Mutating a minibinder against a barstar domain protein

A tryptophan on one of the target's helices is the most distinctive residue of this site, which also offers an isoleucine in a loop and several acidic side chains. The target is a barstar (barnase inhibitor) domain-containing protein from Bacillota, and the binder is a 92-residue minibinder with an N-terminal loop and three helices. Every structure and every effect on binding described here is a computational prediction, not a measurement.

Target sequence: MMKYKLNKSVIDNQVFEEFEEQKGVTLFNHSANCCSIDDFLAIAYTLCPDIIEINGYIFIADLFDAEGEAALERIRRLEEQFNGDKIKIEQWVNSRSLGDFFIGSYTRSMKNDKIMDEFAKVLVYFWDKRVKELFPDKNIIIEIRDGIMGELGLSITMYEQM

Starting binder: GRNYDVPDRRRRYRFYIKIGGGESAERRRLKREWNRLIDKYFETKDDIRILFDMLPDLSGEEREKALKEIEEKKKEARELFRQLQEVAKKLH

Here is the predicted structure of the unmutated complex.
């Protein structure tokens, strides 16, 4: 008698049924049939992004987008704006609408709530794993919500809860 | 208006598409349109976020005016996003 255990992906494979065109039997086949290695690496980076620590703040590097003196100046402005509220500062900087991950691509799927909810779940899963690996002793929250800090539509953010 | 943090306006150019020599006039026109729309899109989004941050300090008529402006700018941003998608289709 064979004992079999399937450890399922965070991705519900049934989302594949919602795709405009299914290029293969599974998501794995679809990726092999239409995803370039360049695109694959860019997506992998987006799911496992550079994260910076500066002055006790934790930021997604591409969203903070500053180094050296410019970074310190941005932090001073943020601290003035939010009266030093670390959670608000981190939420403000680390917020991004989910649509902004796909500005330059054709995305009829973006109007499909099942696909967008699955993308949101996947993004949360990987960003959560990323920060837990980097900061196992910190309580870092990855949140999806409509209109976070004035973002347009369904959005993601990240902040440390002390 | 005070000195609000705007998600670095220089970030907009990171979404620009480089215009190369030797491209057709139509393709160059589309890339310039893309870059123009990117500027306006992110400017509009920054405006929404600043208004959102102001809301806790506003009341009465001022708050209602800000809420109405937020909704108007959200509609503008969604239309700009749609136009960006259309330009992207033509560039592919």
């Amino acid at each position: 008698m064979m004992k079999y255990k399937l450890n399922k992906s965070v991705i519900d494979n049934q989302v594949f049924e919602e795709f405009e065109e299914q290029k293969g039997v599974t998501l794995f086949n679809h990726s092999a049939n239409c995803c370039s290695i360049d695109d694959f690496l860019a997506i992998a980076y987006t799911l496992c992004p550079d994260i910076i620590e500066i002055n006790g703040y934790i930021f997604i590097a591409d969203l903070f987008d500053a180094e050296g003196e410019a970074a310190l100046e941005r932090i001073r402005r943020l601290e003035e704006q939010f009266n030093g509220d670390k959670i608000k500062i981190e939420q403000w900087v680390n917020s991004r609408s989910l649509g902004d991950f796909f500005i330059g691509s054709y995305t009829r799927s973006m109007k499909n709530d099942k696909i967008m909810d699955e993308f949101a779940k996947v993004l949360v899963y990987f960003w959560d794993k990323r920060v837990k690996e980097l900061f196992p002793d910190k309580n870092i929250i990855i949140e999806i919500r409509d209109g976070i800090m004035g973002e347009l539509g369904l959005s993601i953010t990240m902040y440390e809860q002390m | 208006g005070r000195n609000y943090d705007v998600p670095d306006r220089r970030r907009r150019y990171r979404f620009y598409i480089k215009i190369g020599g030797g491209e057709s006039a139509e393709r160059r026109r589309l890339k310039r349109e893309w870059n123009r729309l990117i500027d306006k899109y992110f400017e509009t989004k920054d405006d929404i976020r600043i208004l959102f941050d102001m809301l806790p300090d506003l009341s009465g008529e001022e708050r209602e005016k800000a809420l109405k402006e937020i909704e108007e700018k959200k509609k503008e941003a969604r239309e700009l996003f749609r136009q960006l998608q259309e330009v992207a289709k033509k560039l592919h």

Each design is made from the best one so far, called the reference, and is compared with it. The starting binder is the first reference.

Design 1. F42R+D53L changes two residues in binder helix 2. Phe42 rests against the target's Ile103, while Asp53 hydrogen bonds to target Gln81 and touches Trp92. The mutant is predicted to bind about as well as the reference, so it is not kept. Arg42 finds no lasting partner, whereas Leu53 lies against the target's Gln81, Phe82 and Trp92. A loss at one position may offset a gain at the other, but the pair cannot establish that.

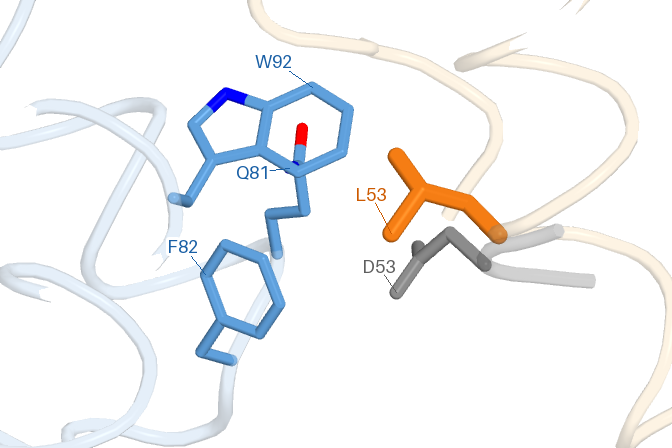
D53L beside target Gln81, Phe82 and Trp92, with the old side chain gray, the new one orange and target residues blue. Throughout, dashed lines are the polar contacts of just the one model drawn; only those that persist from model to model count as bonds in the text.

Design 2. Let's talk about D8N, in the binder's N-terminal loop, where Asp8 has no stable contact with the target. It is predicted to help binding, and this design becomes the reference. Asn8 has no stable contact either, though neighboring binder Pro7 now meets the target's Trp92. Removing a charge may let the loop settle differently, but no direct contact explains the gain.

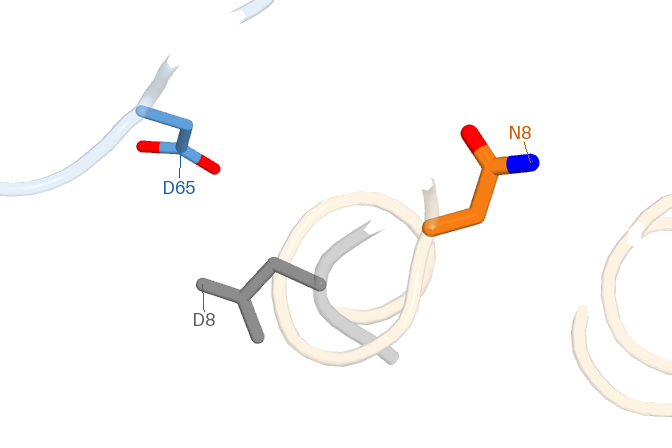
D8N, shown with target Asp65.

Design 3. F52H replaces a helix 2 phenylalanine that lies over the target's Met149 and Gly150. According to the prediction, it makes the binder no better or worse at holding the target, and Phe52 stays. His52 covers the same two residues. Glycine leaves its backbone accessible to a flat ring, and the more polar imidazole apparently serves about as well as a phenyl group.

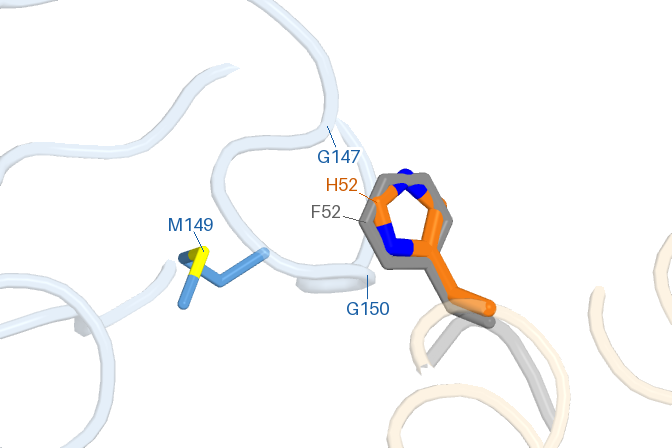
F52H with target Gly147, Met149 and Gly150.

Design 4. R49Y+D53G alters adjacent turns of helix 2. Binder Arg49 forms a salt bridge with target Glu151 and hydrogen bonds to the backbone of Trp92 and Met149; binder Asp53 contacts target Gln81, Phe82 and Trp92. Once the pair is introduced, predicted binding becomes far weaker. Tyr49 still touches Trp92 and hydrogen bonds to Glu151, but the salt bridge and backbone bonds are gone, and Gly53 only grazes Gln81. Glycine also tends to destabilize helices, so either mutation could contribute.

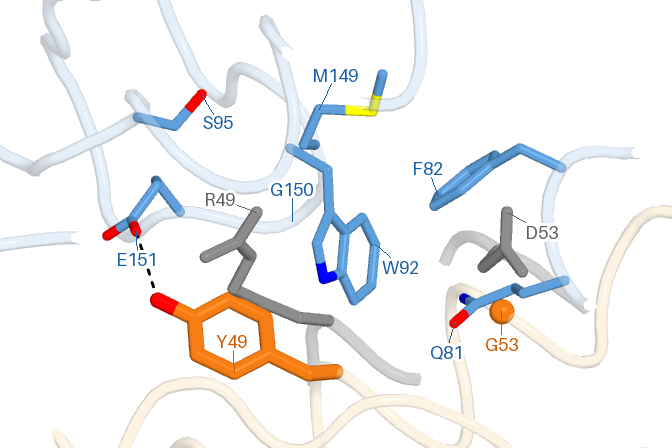
R49Y+D53G among target Gln81, Phe82, Trp92, Ser95, Met149, Gly150 and Glu151.

Design 5. The pair under evaluation is I48R+D53P, in helix 2, where Ile48 just brushes target Gly150 and Asp53 hydrogen bonds to target Gln81. The result is expected to be a far looser binder than the reference. Arg48 gains a hydrogen bond to the Gly150 backbone, while Pro53 stays against the target's Phe82 and Trp92 but loses Gln81. Proline lacks the amide hydrogen a helix relies on, making it the likelier culprit, although it is not tested alone.

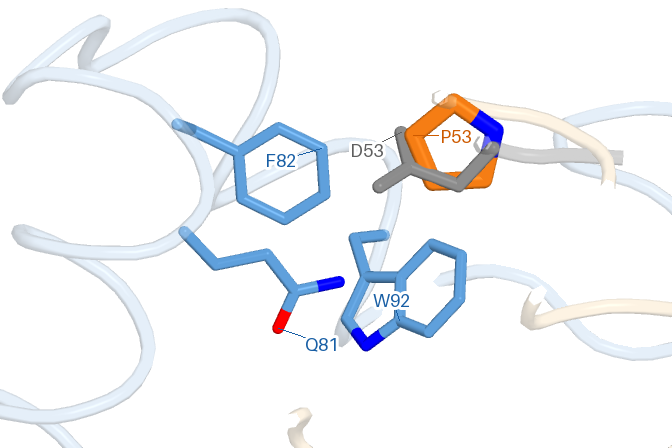
D53P with target Gln81, Phe82 and Trp92.

Design 6. F42Q+I50F replaces binder Phe42, which leans on target Ile103, and binder Ile50, which scarcely reaches target Trp92. Carrying both, the binder is predicted to bind worse than the reference. Neither new side chain keeps a steady hold on the target. Glutamine, like arginine in design 1, gives up the Ile103 contact. That loss of hydrophobic cover is a plausible cost, perhaps masked earlier by D53L, though I50F may also matter.

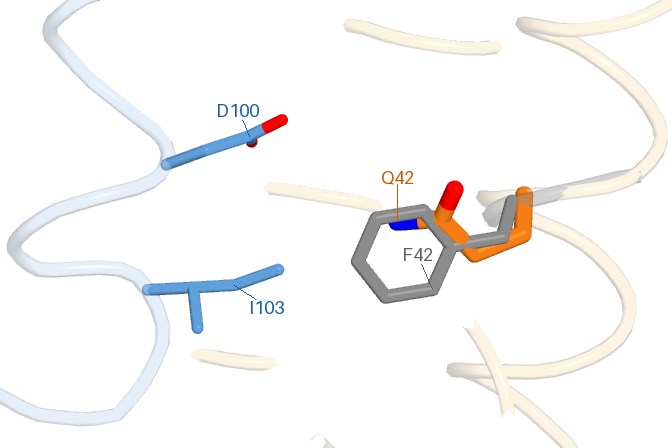
F42Q with target Asp100 and Ile103.

Design 7. D5N neutralizes a binder loop residue that forms a salt bridge with target Arg74, touches Leu78, and hydrogen bonds to Trp92 and, through the backbone, Gln81. As modelled, the mutant should bind less avidly than the reference. Asn5 retains none of these contacts, and binder Tyr4 and Pro7 also let go. New salt bridges from binder Arg10 to target Asp100 and Glu151 do not make up the difference. The carboxylate probably anchors the loop.

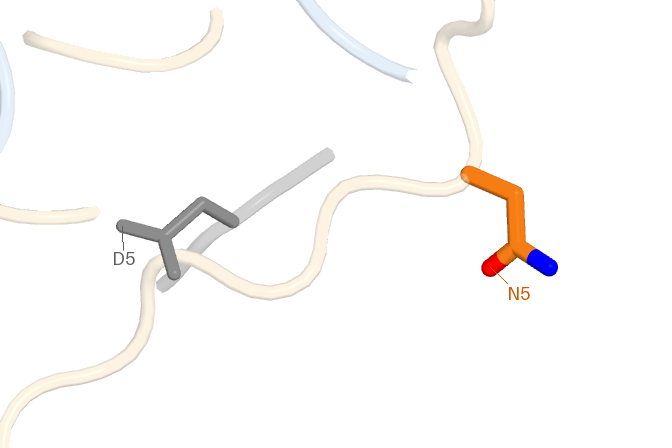
D5N, with the old binder laid onto the new pose and no target residues drawn.

Design 8. Let's talk about F15L+R49P. Phe15, in binder helix 1, sits against target Ile103, and Arg49 ties helix 2 to the target's Trp92, Met149 and Glu151. The pair hurts predicted binding badly. Leu15 hardly reaches Ile103, Pro49 keeps only a contact with Trp92, and binder Asp53 loses its bond to target Gln81. Trading arginine's polar network for a helix breaker probably explains much of this, but the share due to F15L is unknown.

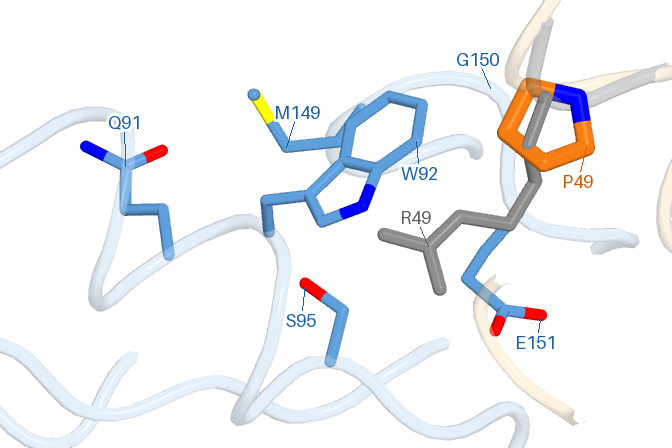
R49P with target Gln91, Trp92, Ser95, Met149, Gly150 and Glu151.

Design 9. K74Y changes a lysine in binder helix 3 that lies along target Leu152. According to the prediction, the binder holds the target about as well as before, so the mutation is left behind. Tyr74 keeps the Leu152 contact and adds a hydrogen bond to the backbone of target Glu151. Such a bond may gain little if it merely replaces one to water.

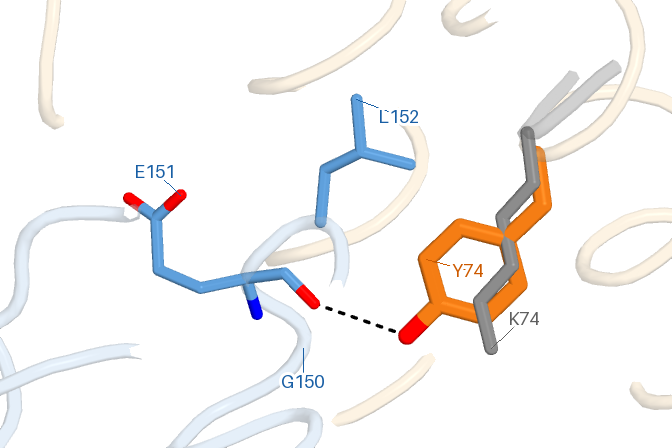
K74Y with target Gly150, Glu151 and Leu152.

Design 10. F52L puts a branched side chain in place of the binder ring covering target Met149 and Gly150. Once it is introduced, the design becomes a weaker binder in the model. Leu52 touches Gly150 but no longer Met149. Since histidine keeps both contacts and is tolerated, a flat shape seems to matter more here than hydrophobicity.

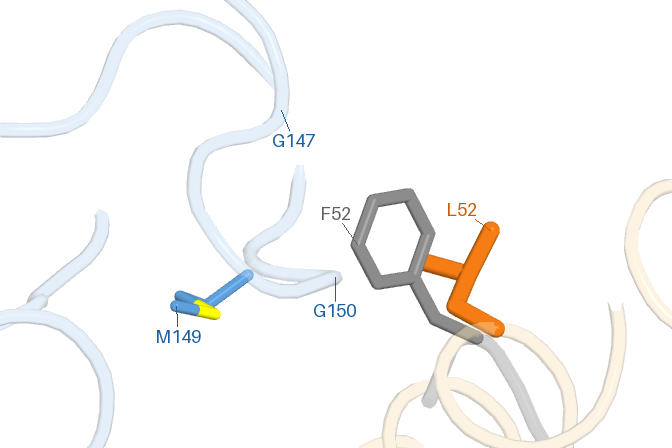
F52L with target Gly147, Met149 and Gly150.

Design 11. Here F15Y+D53H is being evaluated, changing binder Phe15, beside target Ile103, and binder Asp53, beside target Gln81, Phe82 and Trp92. The result is predicted to be a tighter binder and becomes the reference, with D8N retained. Tyr15 keeps Ile103 and adds a hydrogen bond to target Arg96. His53 gives up the hydrogen bond to Gln81 but nestles against all three of its neighbors. The added hydroxyl could help, as could a ring next to two aromatic residues; neither can take sole credit.

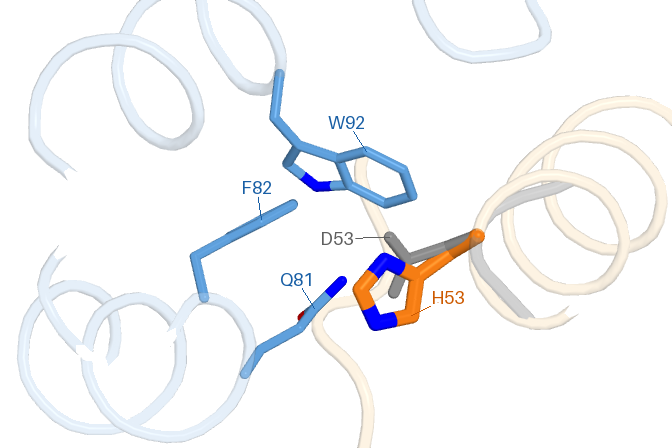
D53H with target Gln81, Phe82 and Trp92.

Design 12. N3H+R49V changes binder Asn3, a loop residue skimming target Arg77, and binder Arg49, with its salt bridge and backbone hydrogen bonds. Carrying these mutations, the binder is expected to bind far worse than the reference. His3 skims Arg77 just as before, but Val49 reaches only target Trp92. With so little changing at position 3, the lost arginine network is the likely cause, consistent with designs 4 and 8.

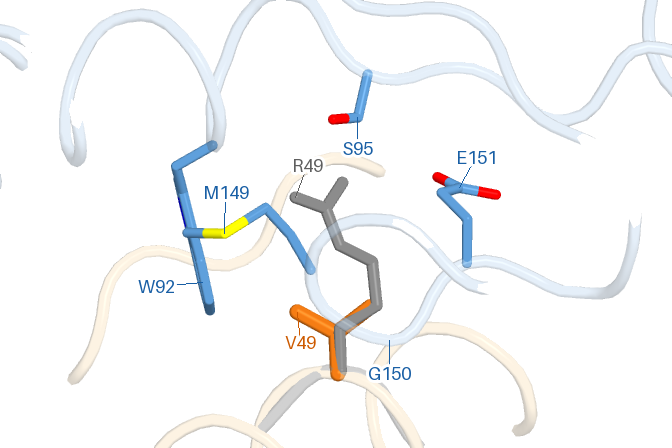
R49V with target Trp92, Ser95, Met149, Gly150 and Glu151.

Design 13. N3V+W34Y changes the same lightly engaged Asn3 together with Trp34, in binder helix 2, which spans target Ile103 and Gly104. By the calculation, the mutant should bind much as the reference does, and it is not kept. Val3 has no persistent contact, and Tyr34 touches only Gly104. The smaller ring may suffice because other binder residues still surround Ile103.

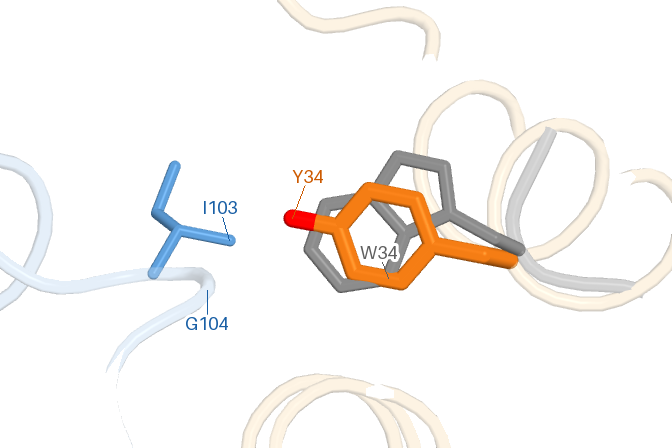
W34Y with target Ile103 and Gly104.

Design 14. Let's talk about R11V, in helix 1, where Arg11 lies against target Leu63 and hydrogen bonds to its backbone. It leaves predicted binding essentially unchanged, and the reference stands. Val11 touches target Asp65 instead, and binder Arg10 meets the like-charged target Arg74. The bond to Leu63 appears dispensable.

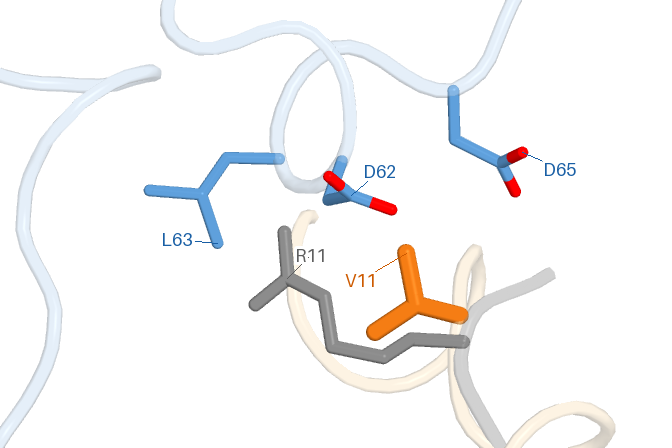
R11V with target Asp62, Leu63 and Asp65.

Design 15. R11M+K74V removes two positive charges from the binder, Arg11 at target Leu63 and Lys74 at target Leu152. According to the prediction, the binder is neither better nor worse at holding the target, so both originals stay. Met11 rests on the target's Leu63 and Asp65, and Val74 still meets Leu152. Together with designs 9 and 14, this suggests that neither position depends on its charge.

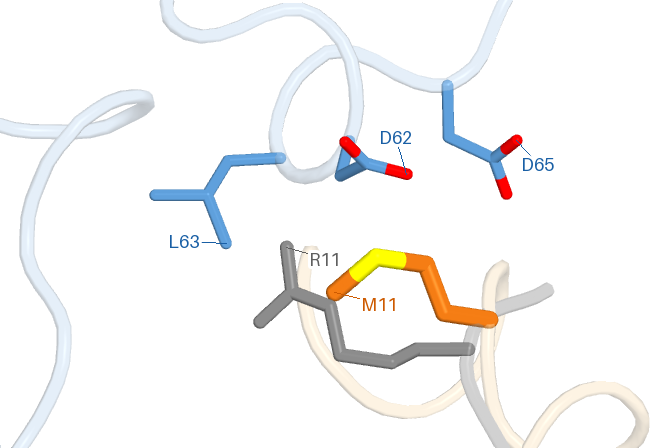
R11M with target Asp62, Leu63 and Asp65.

Design 16. Y4H shrinks a ring in the binder's loop that rests on target Gln81. Once it is introduced, computed binding becomes weaker. His4 still touches Gln81 and nothing else is lost, so the contacts do not explain the result. Tyrosine may simply cover more surface.

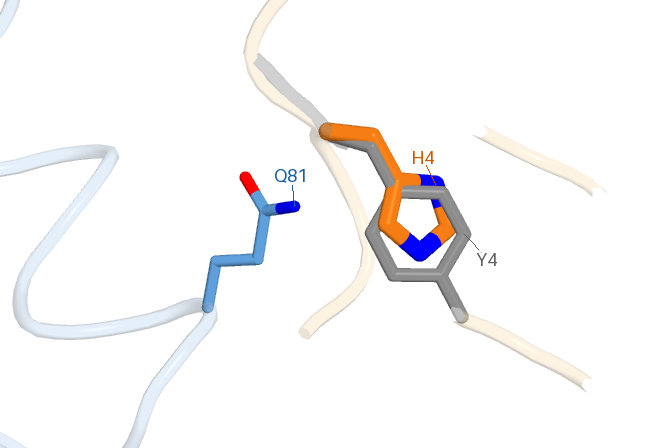
Y4H with target Gln81.

Design 17. This time W34Y is evaluated alone, replacing the binder tryptophan that spans target Ile103 and Gly104. The result is predicted to be about as tight a binder as the reference, which stays in place. Tyr34 again keeps Gly104 and loses Ile103. The tolerance in design 13 therefore seems to need no compensation from N3V.

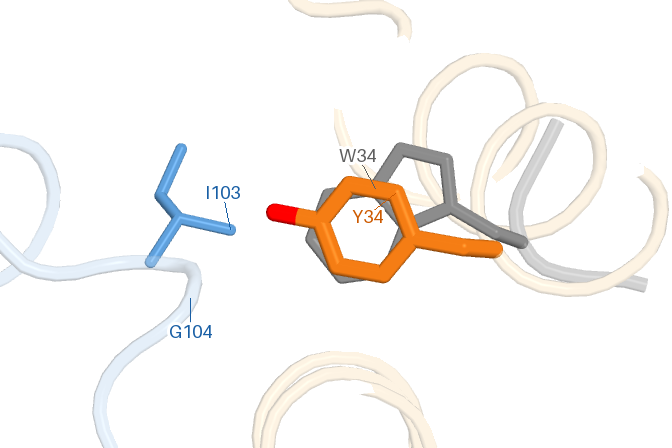
W34Y beside target Ile103 and Gly104.

Design 18. R14K+H53F changes binder Arg14, which forms a salt bridge from helix 1 to target Asp65, and binder His53, which sits against target Gln81, Phe82 and Trp92. Carrying both, the binder is predicted to bind like the reference, and neither is kept. Lys14 preserves the salt bridge and Phe53 has the same neighbors as histidine. Each probably conserves the useful feature, a positive charge at 14 and side chain bulk at 53.

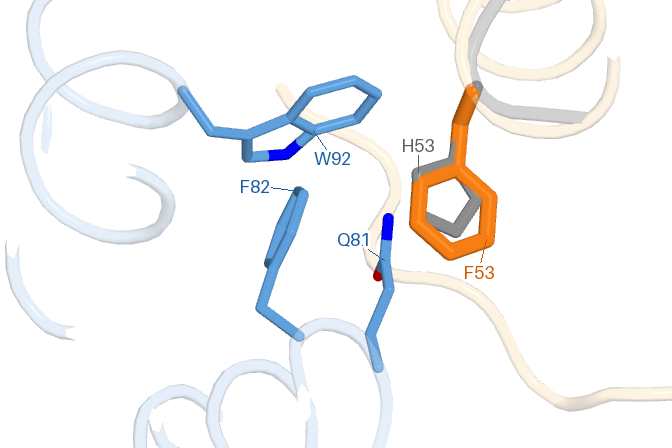
H53F with target Gln81, Phe82 and Trp92.

The best overall is design 11, which carries D8N+F15Y+D53H and is predicted to bind far better than the starting binder.

Final binder: GRNYDVPNRRRRYRYYIKIGGGESAERRRLKREWNRLIDKYFETKDDIRILFHMLPDLSGEEREKALKEIEEKKKEARELFRQLQEVAKKLH

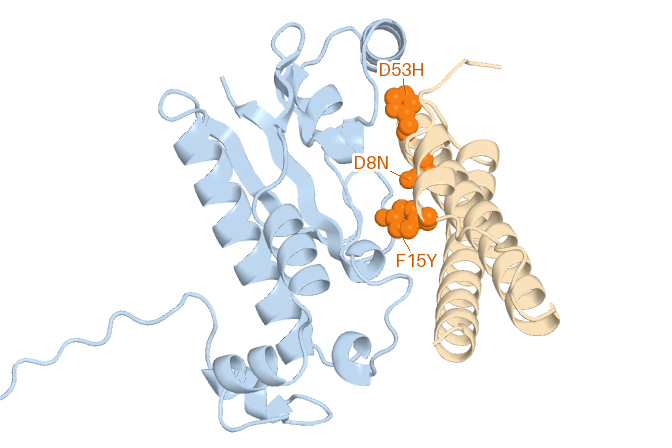
The whole final complex, with the target pale blue, the binder pale orange and the side chains that differ from the start as orange spheres.

The predictions favor a binder that surrounds the target's Trp92 and Ile103 and pairs with the charges nearby. Near Trp92, they favor arginine at binder position 49, reaching target Glu151 and the backbone; every design replacing it fares far worse, though each has a second mutation. Position 52 suits a flat ring, and position 53 accommodates histidine or phenylalanine. The binder's loop does best with Tyr4, Asn8 and a negatively charged Asp5 facing target Arg74.

Around Ile103, the favored model places the binder's Tyr15, Trp34, Phe42, Phe81 and Leu84, while binder Lys45 pairs with target Asp100 and Glu151. Positions 45, 81 and 84 are never mutated, so their roles rest on the modelled contacts alone. Binder positions 11 and 74 tolerate quite different side chains, 34 accepts tyrosine, and 14 appears to accept lysine. The predictions argue against proline or glycine in the contacting stretch of helix 2, against leucine at 52 or histidine at 4, against giving up the charge of Asp5 or Arg49, and, more tentatively, against a polar replacement for Phe42.